Interviewer: The target is the protein component of ribonuclease P from Clostridium novyi, and the binder is an 82-residue miniprotein.

Target sequence: MKKNERIRKNIEFRRVYRRGKSYSNSLLVLYVFKNNNNVDTSRVGISVSKKVGNSVVRSRVKRLISESYRLNCSNIKEKYDLVFVARNKSKDKTYKEIEGSVTNLLKRAGLYN

Starting binder: MKSLKERIIDVLDEIEEIADRSGEDVDDDDLLDLDEPDDGDEEVSKYGIIYSARFALRFHSKNREHKELFEELKRLLEELEQ

Backbone model:
């Protein structure tokens, strides 16, 4: 994933949380905010609560979500800020289960061209 | 007429704009750790707003020149969480 395609600053997460439209399934929540300041791309942030697990579990879940998006974002509309929030059930899921959850939310949000 | 959520969003926009102009820094490691959102579209929408409001009250509220804005935010948040 390109450097400019990640949301890293907390203020950017907060903007998406308060202004974005939300979609959810049993594993994840997705917030979607149109950000016309993004140049020819969309950016993704990932939040995994400490209640999901210890740091090893949280890092694994974050990596699975990040990889799922990276491998499934080639036809995503540009100029969006996206934040995925992991729900507790995501902690023991396989890559394919996380990938299905990610792509389900991207489709429901109307983000594919 | 604005909903409770829209009123909170308006207050938060103003608070974050003031914080941004003042150059306030918050480490990424100082993030709030909230429970996951409950099921349902309304609960998921509330979760994002509650996170942002609690963040502002915890990390931005030290500015005496804008105390009325933080008091309004606190009141509105209490209503939302009822």
């Amino acid at each position: 994933m390109k450097k400019n395609e990640r949301i890293r600053k907390n203020i950017e997460f907060r903007r998406v949380y308060r202004r974005g439209k939300s979609y959810s399934n049993s594993l994840l929540v997705l917030y979607v905010f149109k950000n016309n300041n993004n140049v020819d791309t969309s950016r993704v942030g990932i939040s995994v609560s400490k209640k999901v697990g210890n740091s090893v579990v949280r890092s694994r879940v974050k990596r699975l979500i990040s990889e799922s998006y990276r491998l499934n974002c080639s036809n995503i509309k540009e100029k969006y800020d996206l934040v995925f929030v992991a729900r507790n059930k995501s902690k023991d899921k396989t890559y394919k289960e996380i990938e299905g959850s990610v792509t389900n939310l991207l489709k429901r949000a109307g983000l594919y061209n | 007429m604005k909903s409770l959520k829209e009123r909170i969003i308006d207050v938060l926009d103003e608070i974050e704009e003031i914080a941004d102009r003042s150059g306030e820094d918050v480490d990424d490691d100082d993030l709030l750790d909230l429970d996951e959102p409950d099921d349902g579209d309304e609960e998921v929408s509330k979760y994002g707003i509650i996170y942002s409001a609690r963040f502002a009250l915890r990390f931005h509220s030290k500015n005496r020149e804008h105390k009325e804005l933080f008091e309004e935010l606190k009141r509105l948040l209490e209503e939302l969480e009822q």

What is the site like?

Designer: It is strongly basic. The target offers helical R14, Y17, R18 and R19, a sheet bearing S22, V29, Y31 and V85, and nearby K50, K51 and R87. The binder meets these with two helices and an acidic connecting loop. All structures here are computed, as are the outcomes judged from them; nothing is measured.

Interviewer: What do the binder mutations D13W, E36D and Y51K do together?

Designer: The predicted effect is strongly negative, with no reliable placement on the target. Originally D13 pairs with target R18 and R19, E36 lies against R87 and N88, and Y51 against R14 and Y17. Removing an acid and adding a lysine plausibly suits this basic surface poorly, though the mutations can't be separated.

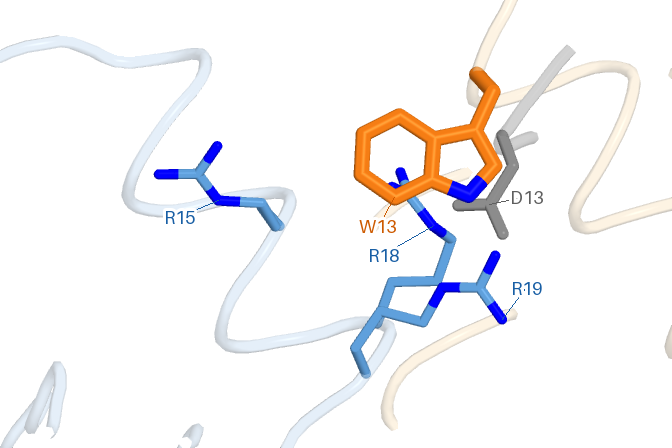
D13W near target R15, R18 and R19, with the old side chain gray, the new orange and target residues blue. Dashes in these pictures mark polar contacts in a single prediction; a bond that most other predictions lack is treated as absent in the text.

Interviewer: And D39N, in the loop?

Designer: It is predicted to bind better and becomes the best design so far. Position 39 gives up its salt bridge to target R87, but the binder shifts: its D38 takes over that pairing and its E36 reaches V29 and Y31. The benefit may come from this rearrangement, despite lost contacts with target N10 and S49.

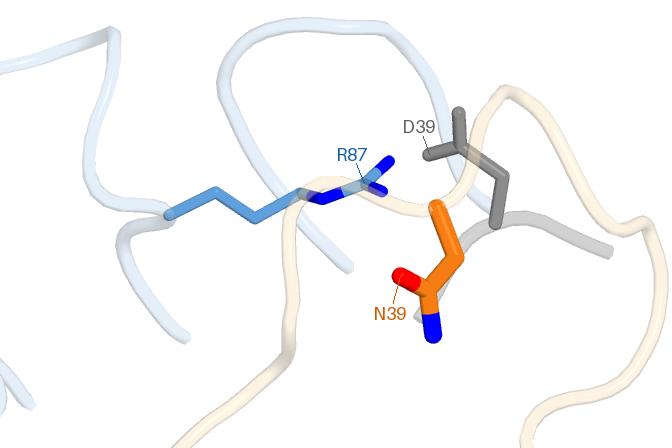
D39N beside target R87.

Interviewer: What about I49V, in the second helix?

Designer: That is computed to be highly unfavorable. I49 rests against target R18, and with valine, one carbon smaller, the complex can't be modelled confidently. The extra bulk may support the arginine or the binder's own fold.

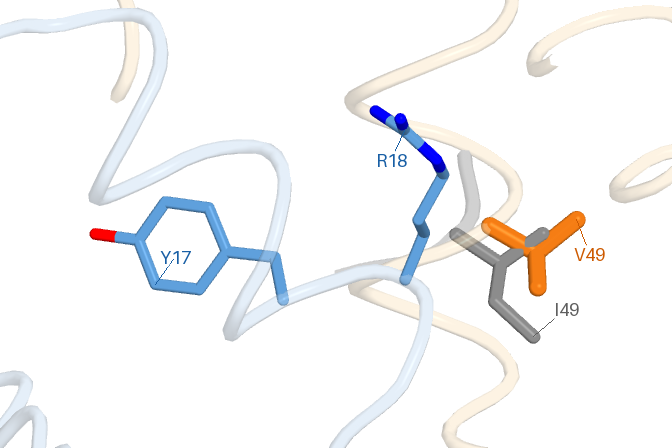
I49V with target Y17 and R18.

Interviewer: How do E16D, D30E and L34V fare?

Designer: This candidate is predicted to bind worse. In the first helix, D16 keeps the salt bridge to target R14 and adds R18, while loop residue E30 pairs with K50. But V34 loses leucine's contact with target Y17, Y31 and V85, so lost nonpolar packing may outweigh the new charge pairs.

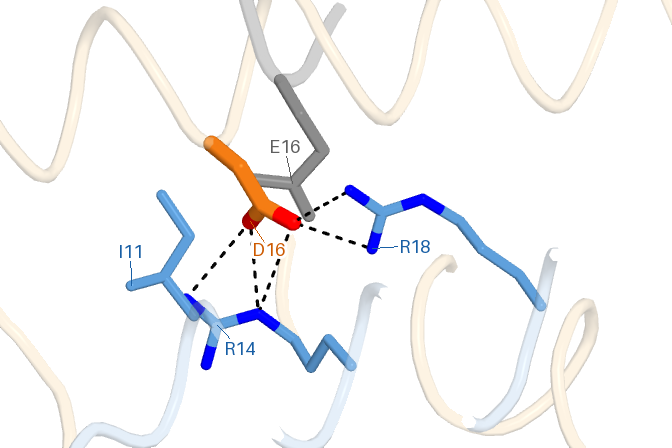
E16D among target I11, R14 and R18.

Interviewer: And I9M, in the first helix?

Designer: It is predicted to weaken binding greatly. Methionine lies against target R18 and R19 just as isoleucine does, so the local contacts don't explain it. The binder moves, however, and its E36 leaves target V29 and Y31.

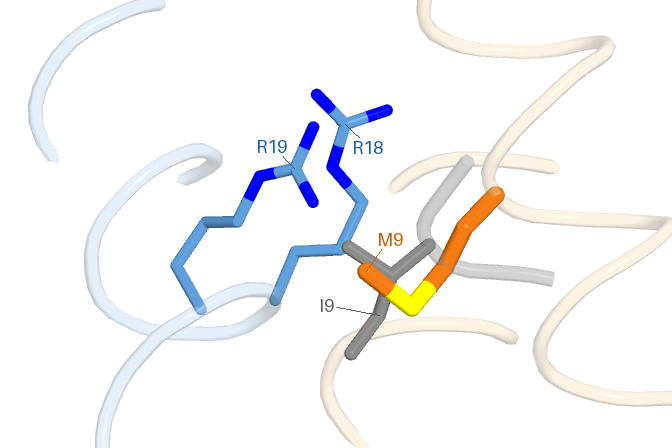
I9M against target R18 and R19.

Interviewer: What does D13E do?

Designer: The predicted effect is sharply negative. D13 bridges target R18 and R19, whereas glutamate leaves the binding arrangement uncertain. Charge is unchanged, so side-chain length may matter.

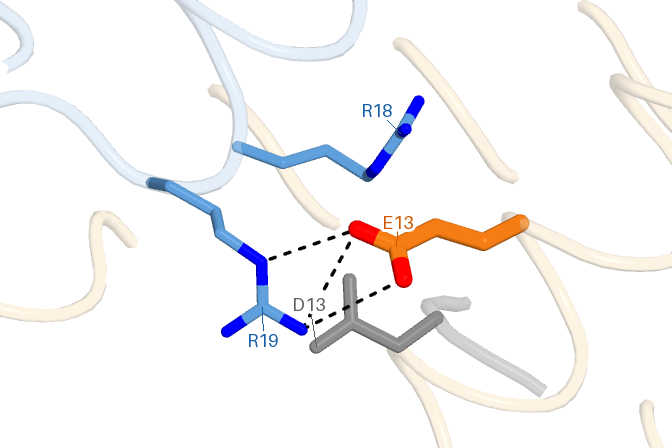
D13E facing target R18 and R19.

Interviewer: What happens with G48M, in the second helix?

Designer: It is predicted to bind much worse. Glycine only grazes target Y17 and Y31, and methionine presses against both. Yet the binder's E36 and D38 lose their hold on target V29, Y31 and R87, suggesting that the bulk displaces the loop.

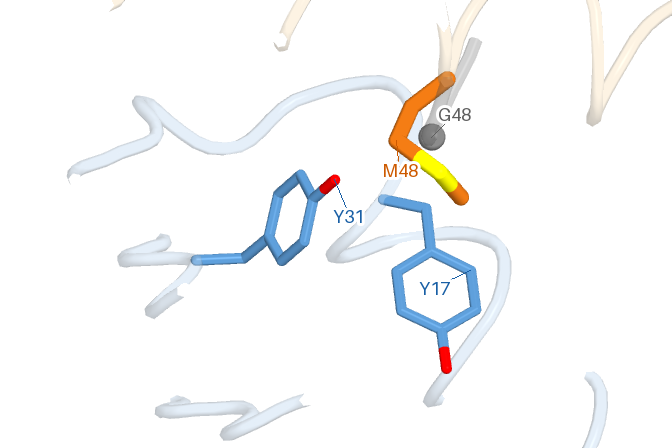
G48M next to target Y17 and Y31.

Interviewer: How about V26P, D30E and L31P, all in the loop?

Designer: The combination is computed to be unfavorable. P31 gains contact with target V48 and S49, but neither P26 nor E30 finds a lasting partner. The binder's E36 again leaves target V29 and Y31, and no single mutation can be blamed.

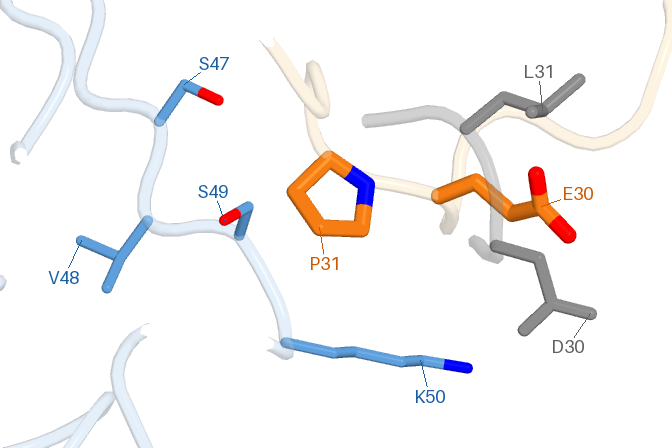
L31P and D30E near target S47, V48, S49 and K50, with the old binder laid onto the new pose.

Interviewer: And D30E with Y47L and S52T?

Designer: These are predicted to strengthen binding, and all three carry forward. In the second helix, T52 settles against target R14, Y17 and R18, which serine only brushes, perhaps thanks to its added methyl. E30 and L47 make no lasting contact. The binder also shifts, bringing its L31 to target S49 and L32 to Y31, so credit is uncertain. E36 leaves target V29 and Y31 here too, so that loss alone can't explain the earlier setbacks.

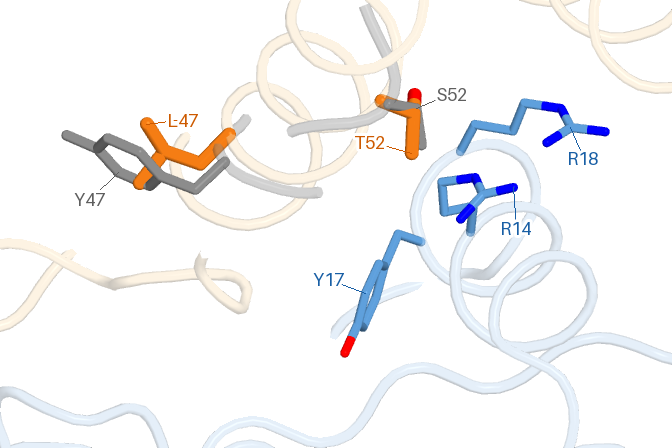
S52T and Y47L with target R14, Y17 and R18.

Interviewer: What about L12G, in the first helix?

Designer: It is predicted to weaken binding severely. Leucine covers target R18, glycine hardly reaches it, and the binder's I49 loses that arginine too. Glycine may also destabilize the helix.

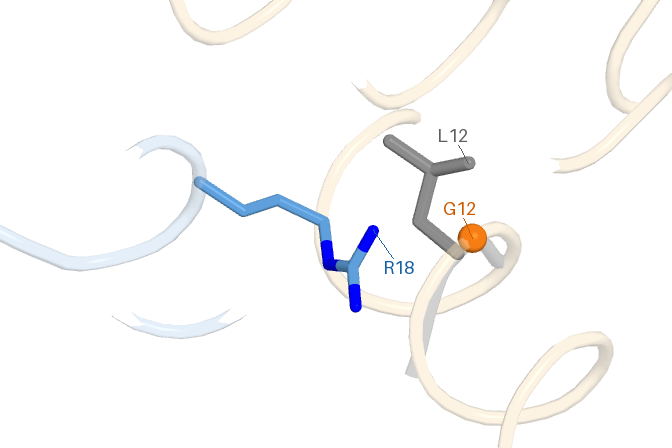
L12G beside target R18.

Interviewer: And S45M, in the second helix?

Designer: Predicted binding is essentially unchanged, so serine stays. Both residues hydrogen-bond to target S22 through their backbone, which probably explains the tolerance.

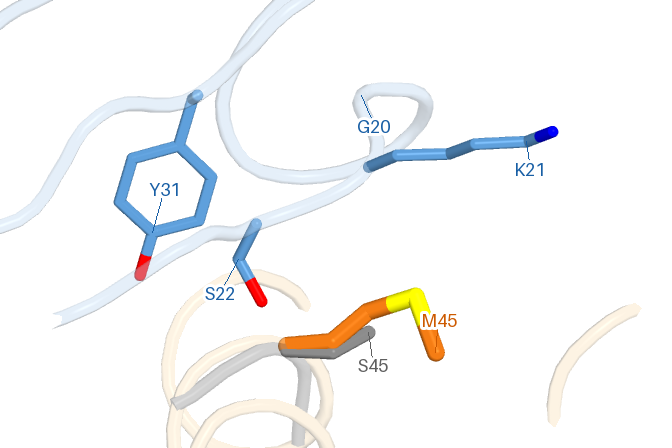
S45M near target G20, K21, S22 and Y31.

Interviewer: What do D13E, L34I and D41Y do?

Designer: Together they are computed to be very unfavorable. E13 retains the bridges to target R18 and R19 this time, and I34 keeps V85 but loses V29. The largest change is in the second helix: D41 touches target Y23, hydrogen-bonds to S22 and S24 and pairs with R108, and tyrosine does none of this. That is a likely cause, although D13E is also unfavorable alone.

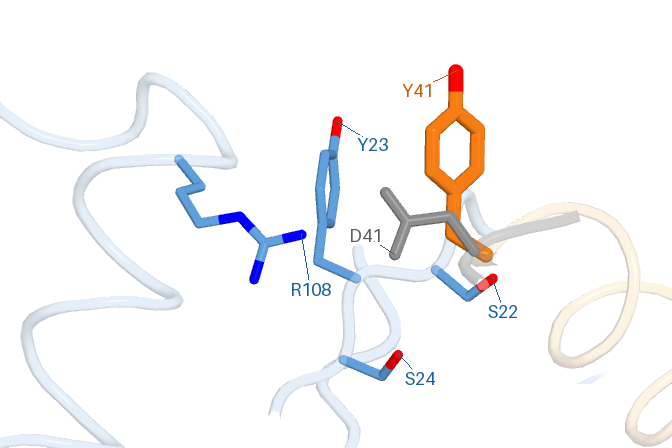
D41Y with target S22, Y23, S24 and R108.

Interviewer: How do L31P, L32P and L34V fare in the loop?

Designer: The predicted effect is positive, making this the best design so far. P31 spreads over target S47, S49 and V85, while P32 keeps Y17 but loses Y31. V34 keeps V29 and V85 and adds a backbone hydrogen bond to R87, and the binder's E30 now bonds to target S49 and K50's backbone. The prolines may stiffen the loop into a fitting shape. L31P and L34V each appear in earlier unfavorable candidates, so context seems to matter.

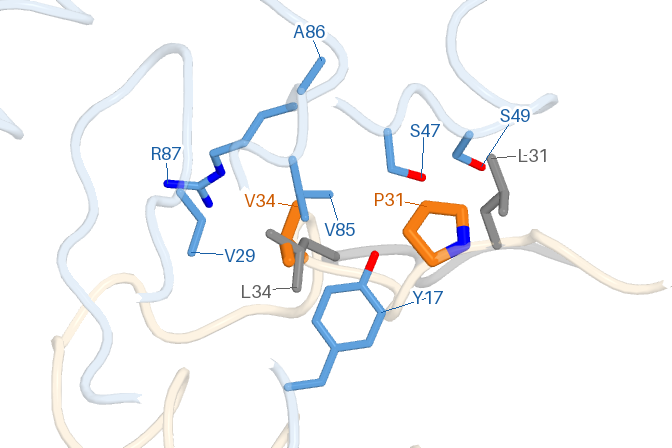
L34V and L31P among target Y17, V29, S47, S49, V85 and R87.

Interviewer: And the binder mutations S22N, P31I and N39D?

Designer: That candidate is predicted to bind worse. Binder position 22, in the first helix, has no stable partner either way. I31 leaves proline's patch for target N10, and D39 loses asparagine's hydrogen bond to R87 despite its complementary charge. The binder shifts and its E30 leaves target S49, suggesting a disturbed loop.

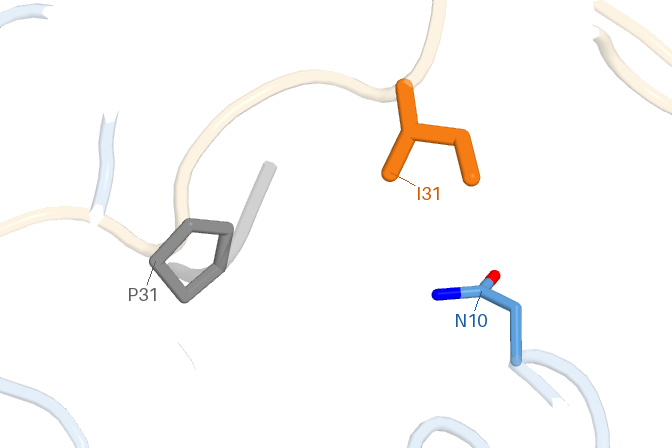
P31I near target N10, with the old binder laid onto the new pose.

Interviewer: What about I9L, D10L and N39F?

Designer: They are predicted to weaken binding substantially. L9 keeps target R18 but loses R19, L10 forfeits the salt bridge to R19, and F39 loses the hydrogen bond to R87. The binder moves as well. Nonpolar replacements probably serve these arginines poorly.

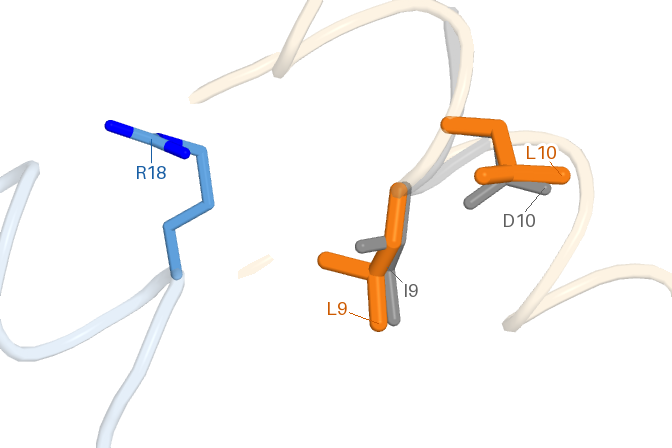
I9L and D10L by target R18, with the old binder laid onto the new pose.

Interviewer: And P32F, D41Y and T52A?

Designer: The predicted effect is heavily negative, and no dependable complex emerges. The mutations replace the proline against target Y17, the aspartate bonded to S22, S24 and R108, and the threonine against R14 and R18. Any of them could be responsible.

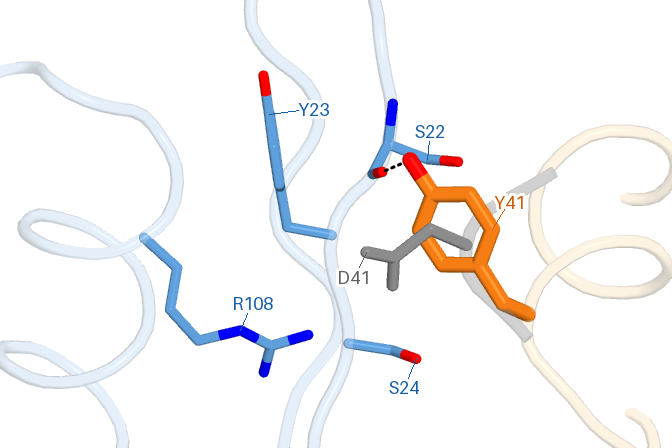
D41Y near target S22, Y23, S24 and R108.

Interviewer: What does D28M do in the loop?

Designer: It is computed to be about neutral and isn't kept. Aspartate only skims target N10 and R14, and methionine bonds to N10 through its backbone. This side chain seems to contribute little.

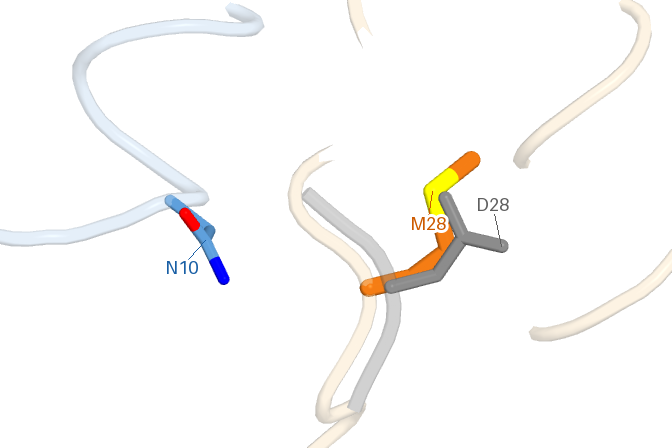
D28M beside target N10.

Interviewer: How about D33E, N39H and F55L?

Designer: This candidate is predicted to bind far worse. Loop residue E33 still pairs with target K51, and L55, in the second helix, still meets R14. H39 loses the bond to target R87, and the binder's V44 loses its packing with Y31. Those losses may contribute, though no mutation is isolated.

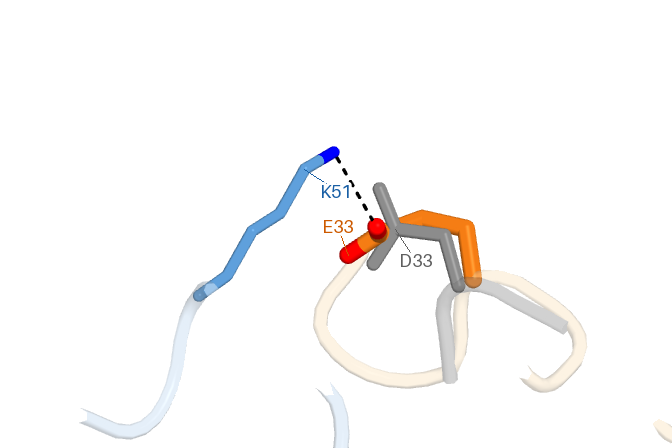
D33E facing target K51.

Interviewer: And K46E, in the second helix?

Designer: It is computed to be strongly unfavorable. Neither residue holds a target contact, so the cause is unclear. The binder shifts, its D10 loses target R19, and its E30 loses K50's backbone. Extra negative charge is evidently no guarantee, even against a basic target.

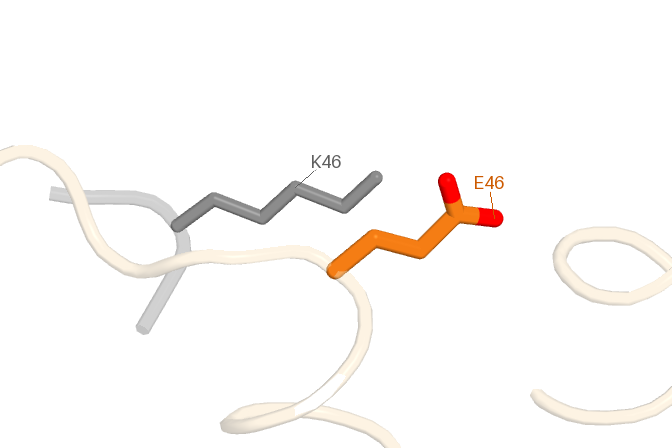
K46E, with the old binder laid onto the new pose and no target residue close enough to draw.

Interviewer: Which design is best overall?

Designer: The one carrying D30E, L31P, L32P, L34V, D39N, Y47L and S52T. It is predicted to bind far better than the start, with a confidently modelled interface.

Final binder: MKSLKERIIDVLDEIEEIADRSGEDVDDDEPPDVDEPDNGDEEVSKLGIIYTARFALRFHSKNREHKELFEELKRLLEELEQ

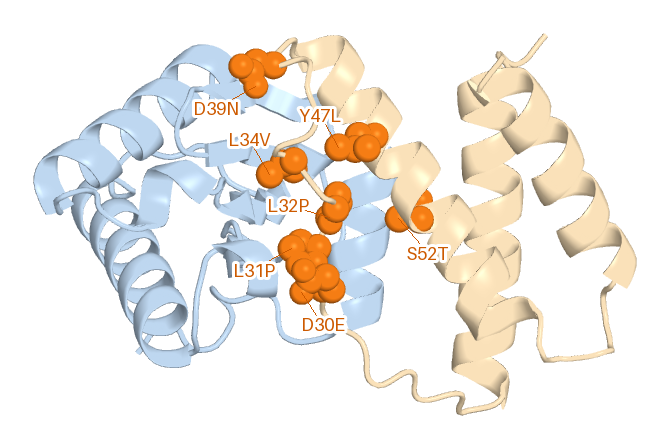
The final complex, with the target pale blue, the binder pale orange and side chains that differ from the start as orange spheres.

Interviewer: So what does this target want from a binder?

Designer: The predictions favor well-placed acids beside closely fitted nonpolar side chains. At the target's R14, R18 and R19, that means binder D10, D13 and E16 for salt bridges, with I9, L12, I49 and T52 for packing. Along the target's sheet and neighboring loops, they favor compact binder residues P31, P32 and V34, hydrogen bonding from E30 and N39, and D35 against target R87 and N88. Binder D41 supplies a short acid for target S22, S24 and R108.

They argue against shrinking binder positions 12 or 49, lengthening D13, putting methionine at 9 or 48, or reversing the charge at 46. Tyrosine at 41 and rings at 39 also look unpromising, though they appear only in combinations. Positions 28 and 45 tolerate methionine without predicted benefit.